Fitting an antibody Fv to a bacterial DUF2007 domain-containing protein

How does an antibody hold a surface where positive, negative and greasy side chains lie side by side? That is the problem posed by this site on a bacterial DUF2007 domain-containing protein. Its strands display arginines and a phenylalanine, while the adjoining loops offer a glutamate, threonines and small hydrophobic groups.

The target: MSDQEAAVAELERVGFRVVRRTSALVFLVHPEYPGLLVRVGTVFVVAERDGVEQARQRLETLDVETLLGRAKEQRTEPME

The starting Fv: VH: QVQLQQPGAELVKPGASVKLSCKASGYTFTDAFMHWVKQRPGHGLEWIGEIIVKKGNTNYNEKIQKKATLTADKSSSTAFMQLSSLTSEDSAVYYCAREFDLIPFDVWGAGTTVTVSS VL: DILLTQSPAILSVSPGERVSFSCRASQSIFHELHWYQQRTNGSPRLLIKYAKNLESGIPSRFSGSGSGTDFTLSINSVESEDIANYYCQQMFDYPFTFGSGTKLEIK

Modelled complex:
Amino acid sequence: MSDQEAAVAELERVGFRVVRRTSALVFLVHPEYPGLLVRVGTVFVVAERDGVEQARQRLETLDVETLLGRAKEQRTEPME
Amino acid sequence: QVQLQQPGAELVKPGASVKLSCKASGYTFTDAFMHWVKQRPGHGLEWIGEIIVKKGNTNYNEKIQKKATLTADKSSSTAFMQLSSLTSEDSAVYYCAREFDLIPFDVWGAGTTVTVSS
Amino acid sequence: DILLTQSPAILSVSPGERVSFSCRASQSIFHELHWYQQRTNGSPRLLIKYAKNLESGIPSRFSGSGSGTDFTLSINSVESEDIANYYCQQMFDYPFTFGSGTKLEIK
């Protein structure tokens, strides 16, 4: 399992859903985080809100809770 | 003071191997990724690969013939690149560069000039 | 592989002039484009990260702009110490690649 596939699986485990794929990117959304978009590349996972980057991590060091923690701090009510 | 120390020069014969060192100081070695970059006169900069020092994982430039093996010794804070089966096309300056806190290549070594001559 | 095309190969300007360096990516790399300066006999030095963000310790006369495929490095008033080669680099996808560089000369 590639680091990209592992990252997508971990995000799906916490309730994200894939909404688009390209050759290098997977885009995910979560119904409890309106406006949050996560893109999983071959190098980075990036969380964006309304087109503004909120958090970024290397795939090799991915910690989904830390990635979402910054995004949650800028949100009113995350559902985990 | 963040520094990456590299030996200045290595002279080697064709077909041989050489192990280049990059000694880090002034930061926590395991908190960074170490990258290696080749520069031949007239050919610009070419990324060779990276090592994720904390885990020991590596990624290599798959577009070029694999000649490099990247390792790291945490106890001495030193990254290594071994180049094998050397030819004249491997004569170049080889830099190590760190990636730290998502900042790309913020510190570079002075480079090691490798000369392959028969 | 993502190709970075830098133009022109050589820029020749007078002290105090504004100069711009172009870097074009063969596909969208969002803002994952970085700029380096390399003086003769020196190591590369990070100038701009993520297209627009000035690295700590770099003079404010340097700036970066662009996203997607078209990126620009600018020096708003060139000084003699800026004589160097300038390289763009992407870290969007493996393998990481550099542009071929632009040499800055001062008349």

Every structure and outcome here is a computational prediction, and none comes from an assay. Numbering runs sequentially along each chain. Binder residues are marked VH or VL, and unmarked residues belong to the target. Each round changes the template, meaning the best design so far.

1. What's the verdict on VL Y50F + VL F96D? Unfavourable, with weaker predicted binding. In CDR-L2, the tyrosine brushes F44 and R56, and its replacement reaches only R56. In CDR-L3, VL F96 rests on V43, whereas aspartate finds no lasting partner. VL M91 picks up F44, but VH F33 lets go of E60 and VL H31 of R56. An acid may suit nonpolar V43 poorly, though either change could be responsible.

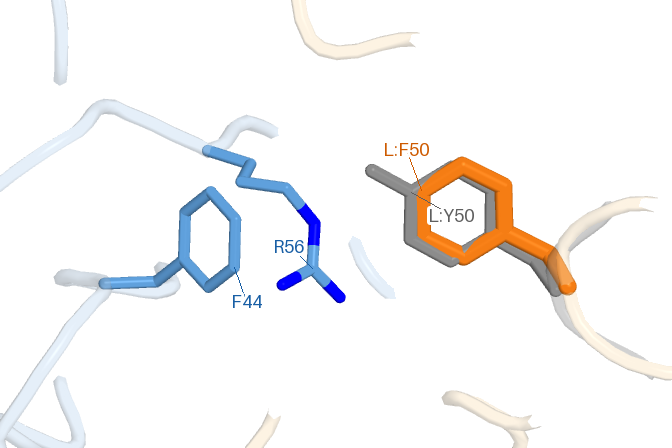
VL Y50F beside F44 and R56, with the old side chain gray, the new one orange and target residues blue. Throughout, dashed lines are the polar contacts of just the one model drawn; a bond that most other predictions lack is treated as absent in the text.

2. True or false: VL D93Y + VL Y94N binds less tightly than the template? True, and by a wide predicted margin. In the template's CDR-L3, VL D93 hydrogen-bonds to T42, while VL Y94 lies against V43 and hydrogen-bonds to R58 and E60. The variant cannot be placed reliably, so we can only suspect that those interactions are missed.

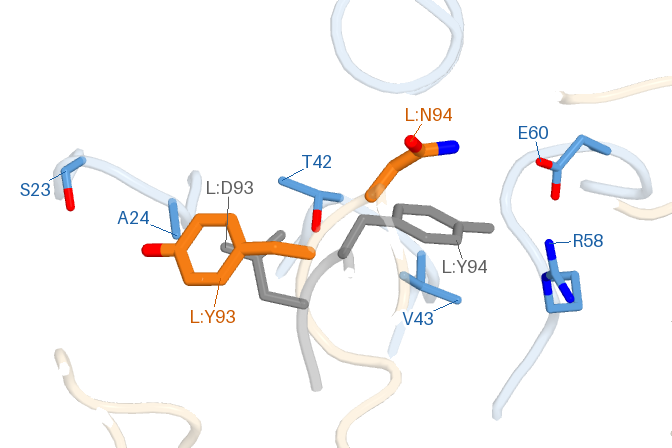
VL D93Y + VL Y94N with T42, V43, R58 and E60.

3. Could VL F30K boost affinity? No, it is expected to reduce it sharply. The CDR-L1 phenylalanine lies across L25 and R39. Lysine still touches R39, but leaves L25 and brings positive charges together, and VL H31 loses its hydrogen bonds to E53 and R56. Repulsion from R39 is a plausible cause.

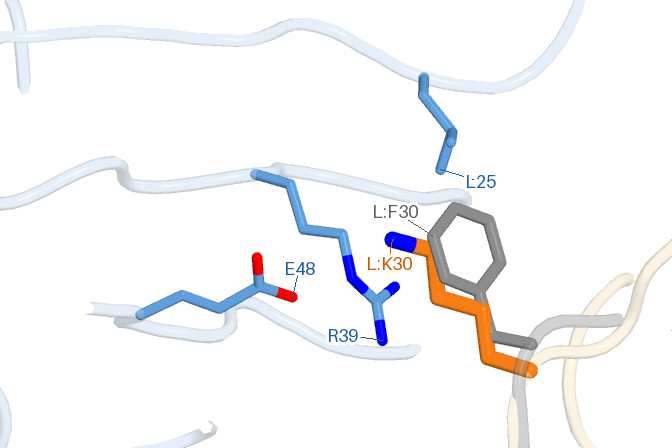
VL F30K with L25, R39 and E48.

4. Suppose VH I52R + VH E99S + VL Y94R were present: would this be a poorer binder? Yes, a far poorer one, as modelled. The template sets VH I52 against E60, pairs VH E99 with R58 in a salt bridge, and has VL Y94 touching both. The variant has no trustworthy placement. Removing an acid and adding arginines near R58 may upset the charge balance.

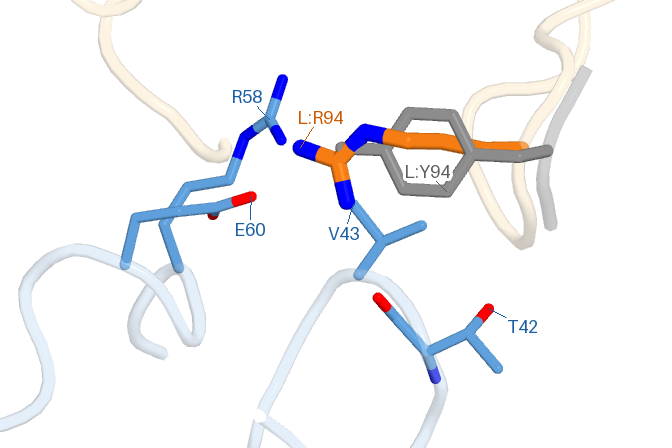
VL Y94R, laid onto the template's pose, with T42, V43, R58 and E60.

5. How should we judge VH F33L + VL D93N? Very unfavourably, since computed binding is much weaker. VH F33, in CDR-H1, originally covers R58, E60 and T61, and VL D93 bonds to T42. Now the Fv sits differently, with the leucine on S23 and A24 and the asparagine on R20. Even modest substitutions can apparently unsettle the whole arrangement.

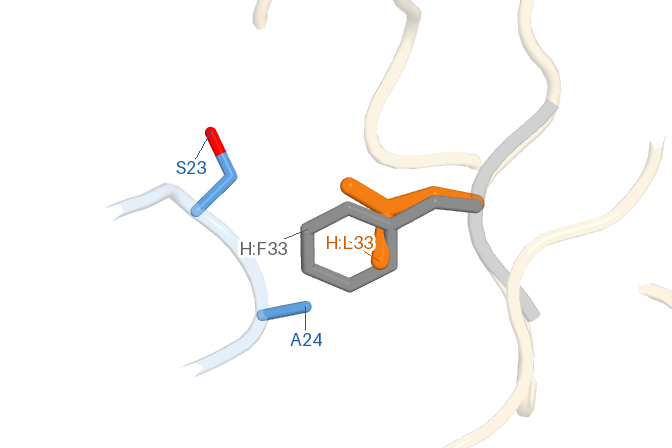
VH F33L with S23 and A24, the template overlaid on the variant's pose.

6. True or false: VL F92L + VL D93E + VL F96T loosens the hold? True, the predicted hold is far looser. These CDR-L3 positions give up packing on L25, a hydrogen bond to T42 and packing on V43, respectively. Leucine and glutamate only skim the target, and threonine makes no persistent contact. VL Y94 gains packing and a backbone hydrogen bond with T42, evidently too little compensation, while VH F33 slips off E60.

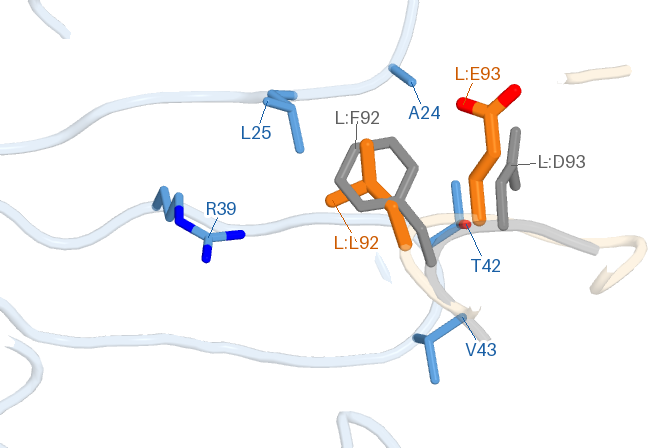
VL F92L + VL D93E with A24, L25, R39, T42 and V43.

7. Could VH F33A + VL F92L + VL Y94L strengthen binding? No, a large loss is predicted. Alanine merely grazes R58, and VL L92 only brushes L25 and its surroundings. VL L94 keeps V43 but has no hydroxyl for R58 or E60, and the hydrogen bonds of VL H31 also disappear. The aromatic rings probably supply reach that smaller groups lack, although we cannot apportion the loss.

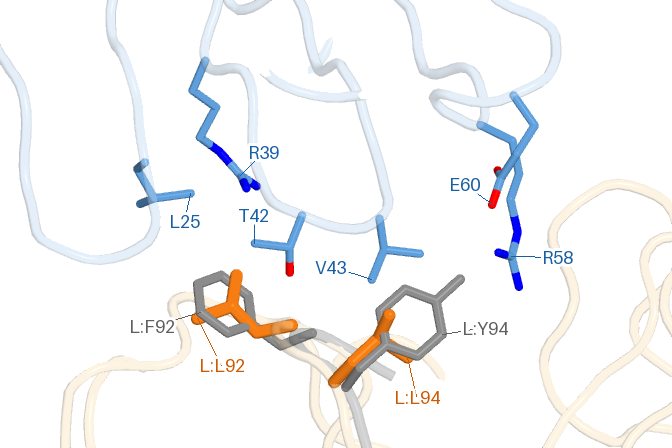
VL F92L + VL Y94L with L25, V43, R58 and E60.

8. Suppose we had VH N59R + VL F96Q: would the binder be poorer? No, it is predicted to be about as good, and the template stays. In CDR-H2, the asparagine's hydrogen bond to E60 gives way to glancing contact with D3 and E60. The glutamine leaves V43 and just reaches R58, while VL M91 settles on F44. Either the lost contacts are dispensable or the new ones offset them.

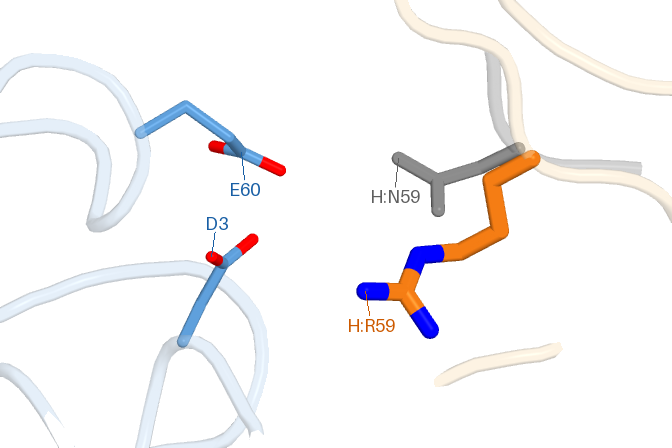
VH N59R with D3 and E60.

9. What's the verdict on VH F33Y + VL F30Q? Favourable: predicted binding improves, and both changes enter the template. Tyrosine keeps a ring against R58 and adds a hydrogen bond to E60, though packing on T61 goes. Glutamine touches L25 and R39 only lightly. VL F92 gains A24, and VL H31 loses its bond to E53. A hydroxyl facing a carboxylate is an attractive explanation, but neither change is tested alone.

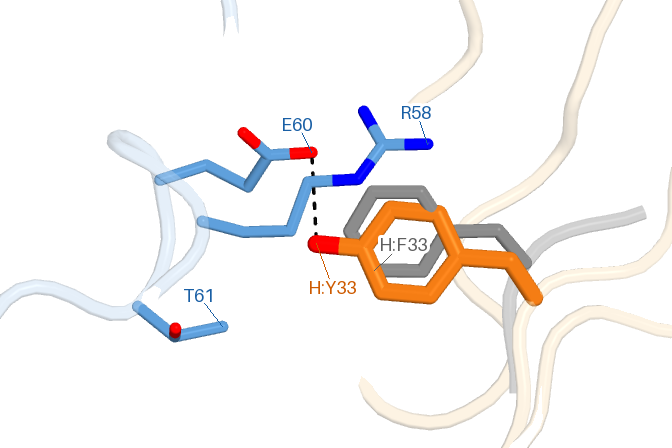
VH F33Y with R58, E60 and T61.

10. True or false: VL Y94E binds less tightly than the template? True, according to the prediction. Tyrosine leans on V43 and hydrogen-bonds to R58. Glutamate does neither, and its charge ends up near E60. We might expect an acid to pair with R58, but the neighbouring acid probably makes it unwelcome.

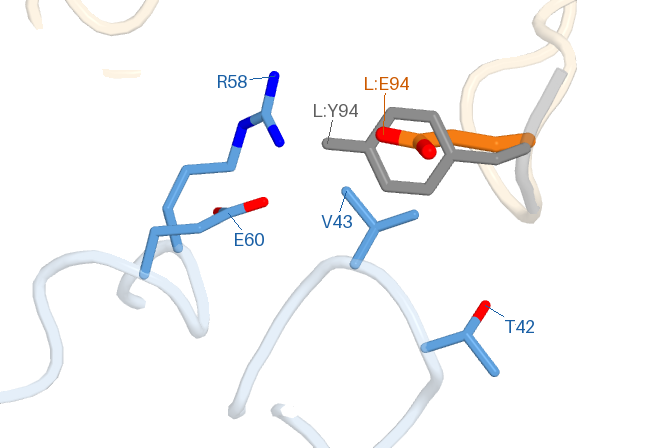
VL Y94E with T42, V43, R58 and E60.

11. Could VH E50Q + VL Y94R + VL F96Y raise affinity? No, computed affinity falls steeply. In the template, VH E50 forms a salt bridge with R58 despite lying near E60, and both VL rings meet V43. No dependable arrangement emerges for the variant. As in round 4, an acidic partner of R58 is removed and an arginine arrives nearby, which may explain the similar result.

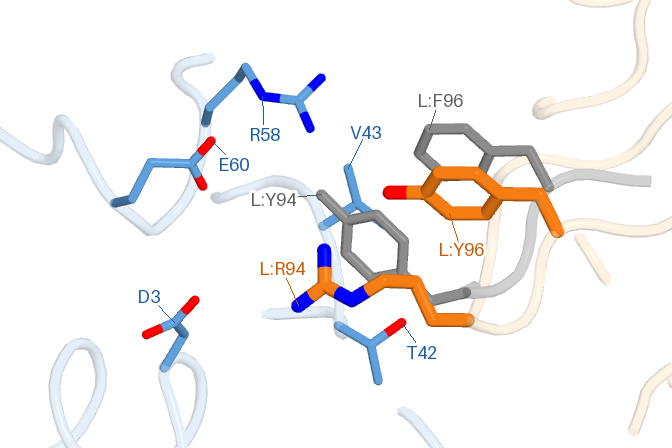
VL Y94R + VL F96Y with V43, R58 and E60.

12. Suppose VH Y33V + VL F92K were present: would binding suffer? Yes, it is predicted to suffer badly. Valine still meets R58 but cannot hydrogen-bond to E60. Lysine abandons the phenylalanine's seat on A24 and L25 and scarcely reaches V43. That nonpolar patch offers a charge little, though both losses may contribute.

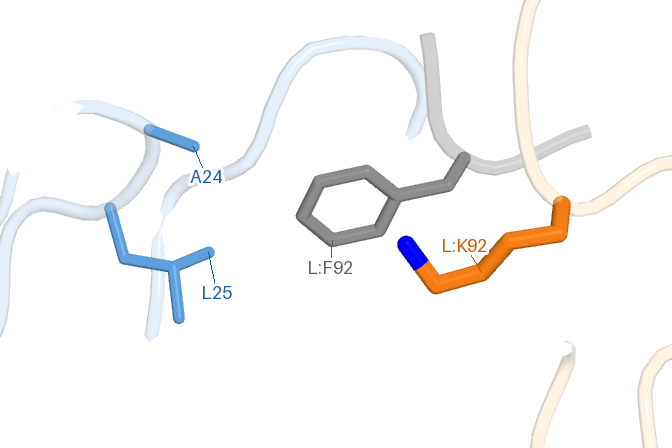
VL F92K with A24 and L25.

13. What should we make of VH L102F? It is unfavourable, with weaker modelled binding. The CDR-H3 leucine nestles against F44 and R56, whereas phenylalanine lies on R56 and Q57. The larger, flatter group seems unable to keep the fit with F44, so extra hydrophobic surface need not help.

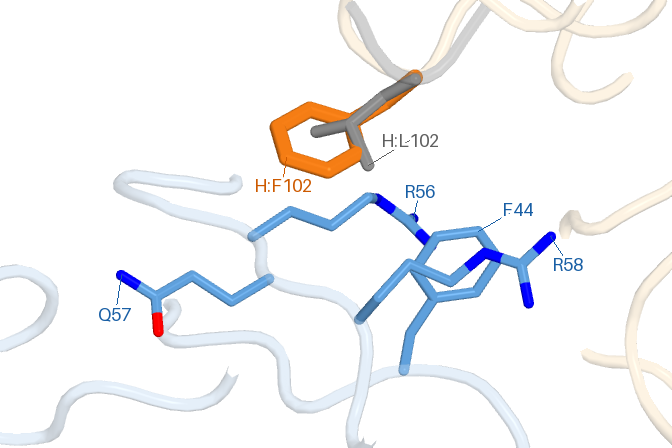
VH L102F with F44, R56, Q57 and R58.

14. True or false: VH I52L binds less tightly than the template? False, it is predicted to bind more tightly, and the change is kept. In CDR-H2, isoleucine presses against E60, while leucine only grazes E60 and T61. These contacts do not explain the gain.

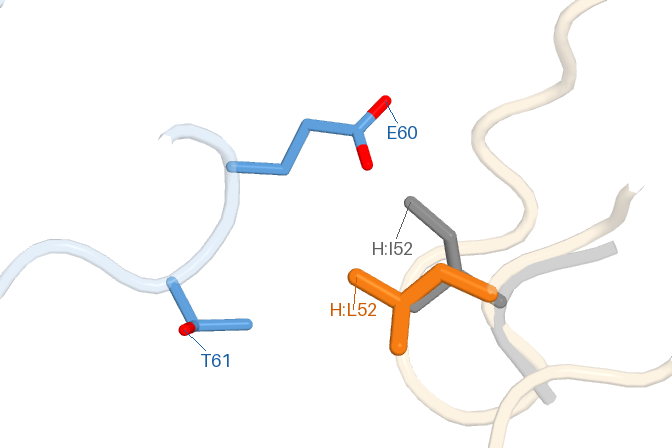
VH I52L with E60 and T61.

15. Could VH N57K + VH D101N + VL Q30L boost affinity? Yes, it is expected to, and all three join the template. In CDR-H2, an asparagine that hardly reaches E60 becomes a lysine that lies along it and forms salt bridges with D3 and E60. VL Q30, which hydrogen-bonds to R39 in the outgoing template, becomes a leucine resting on that arginine. VH position 101 has no stable target contact before or after. The salt bridges look helpful, but their share is not isolated.

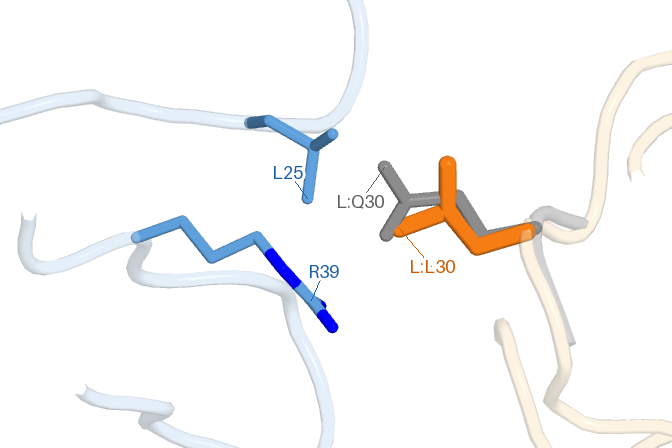
VL Q30L with L25 and R39.

16. Suppose we added VL H31K + VL E55Q + VL F96L: would the binder be poorer? No, about as good by prediction, so the template is retained. VL H31 has no steady partner by now, and lysine gains a salt bridge to E53 while approaching the like charge of R56. VL position 55 stays uninvolved, and the leucine loses V43. Meanwhile VL E32 pairs with R39 and VL M91 meets F44. Gains and losses may cancel.

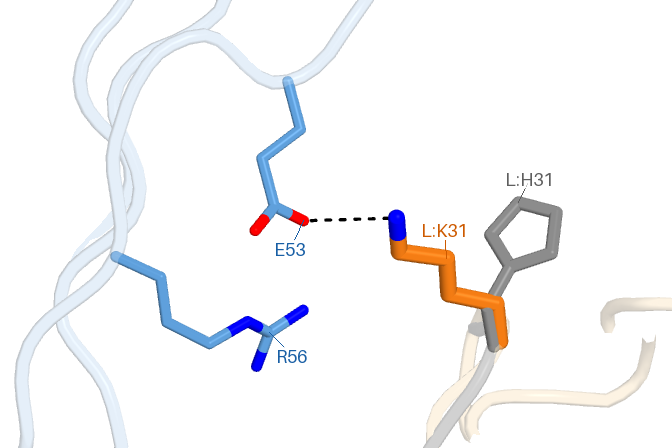
VL H31K with E53 and R56.

The best design is therefore that of round 15, predicted to bind far better than the start and with a confidently modelled interface. It carries VH F33Y + VH I52L + VH N57K + VH D101N + VL F30L.

Its sequence: VH: QVQLQQPGAELVKPGASVKLSCKASGYTFTDAYMHWVKQRPGHGLEWIGEILVKKGKTNYNEKIQKKATLTADKSSSTAFMQLSSLTSEDSAVYYCAREFNLIPFDVWGAGTTVTVSS VL: DILLTQSPAILSVSPGERVSFSCRASQSILHELHWYQQRTNGSPRLLIKYAKNLESGIPSRFSGSGSGTDFTLSINSVESEDIANYYCQQMFDYPFTFGSGTKLEIK

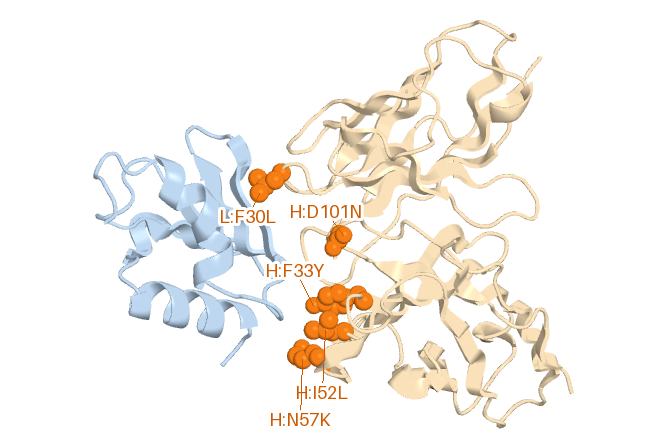
The final complex, with the target pale blue, the binder pale orange and side chains that differ from the start as orange spheres.

So what does this target want? Around R58 and E60, the predictions favour carefully placed charges and tyrosines. Acids at VH 50 and VH 99 pair with R58, lysine at VH 57 reaches D3 and E60, and tyrosines at VH 33 and VL 94 combine packing with hydrogen bonding. Leucine is preferred to isoleucine at VH 52.

Elsewhere, the favoured design has leucine at VH 102 against F44 and R56, an acid at VL 32 for R56, and an uncharged residue at VL 30 beside R39. It also keeps VL F92 on A24 and L25 and VL D93 on T42, though neither is varied alone. VL 96 and VH 59 appear more forgiving in some combinations.

The predictions argue against lysine at VL 30, phenylalanine at VH 102 and glutamate at VL 94, where every replacement tried belongs to a weaker variant. With less certainty, because those changes come in groups, they also discourage removing the rings at VH 33 and VL 92 or the acids that face R58.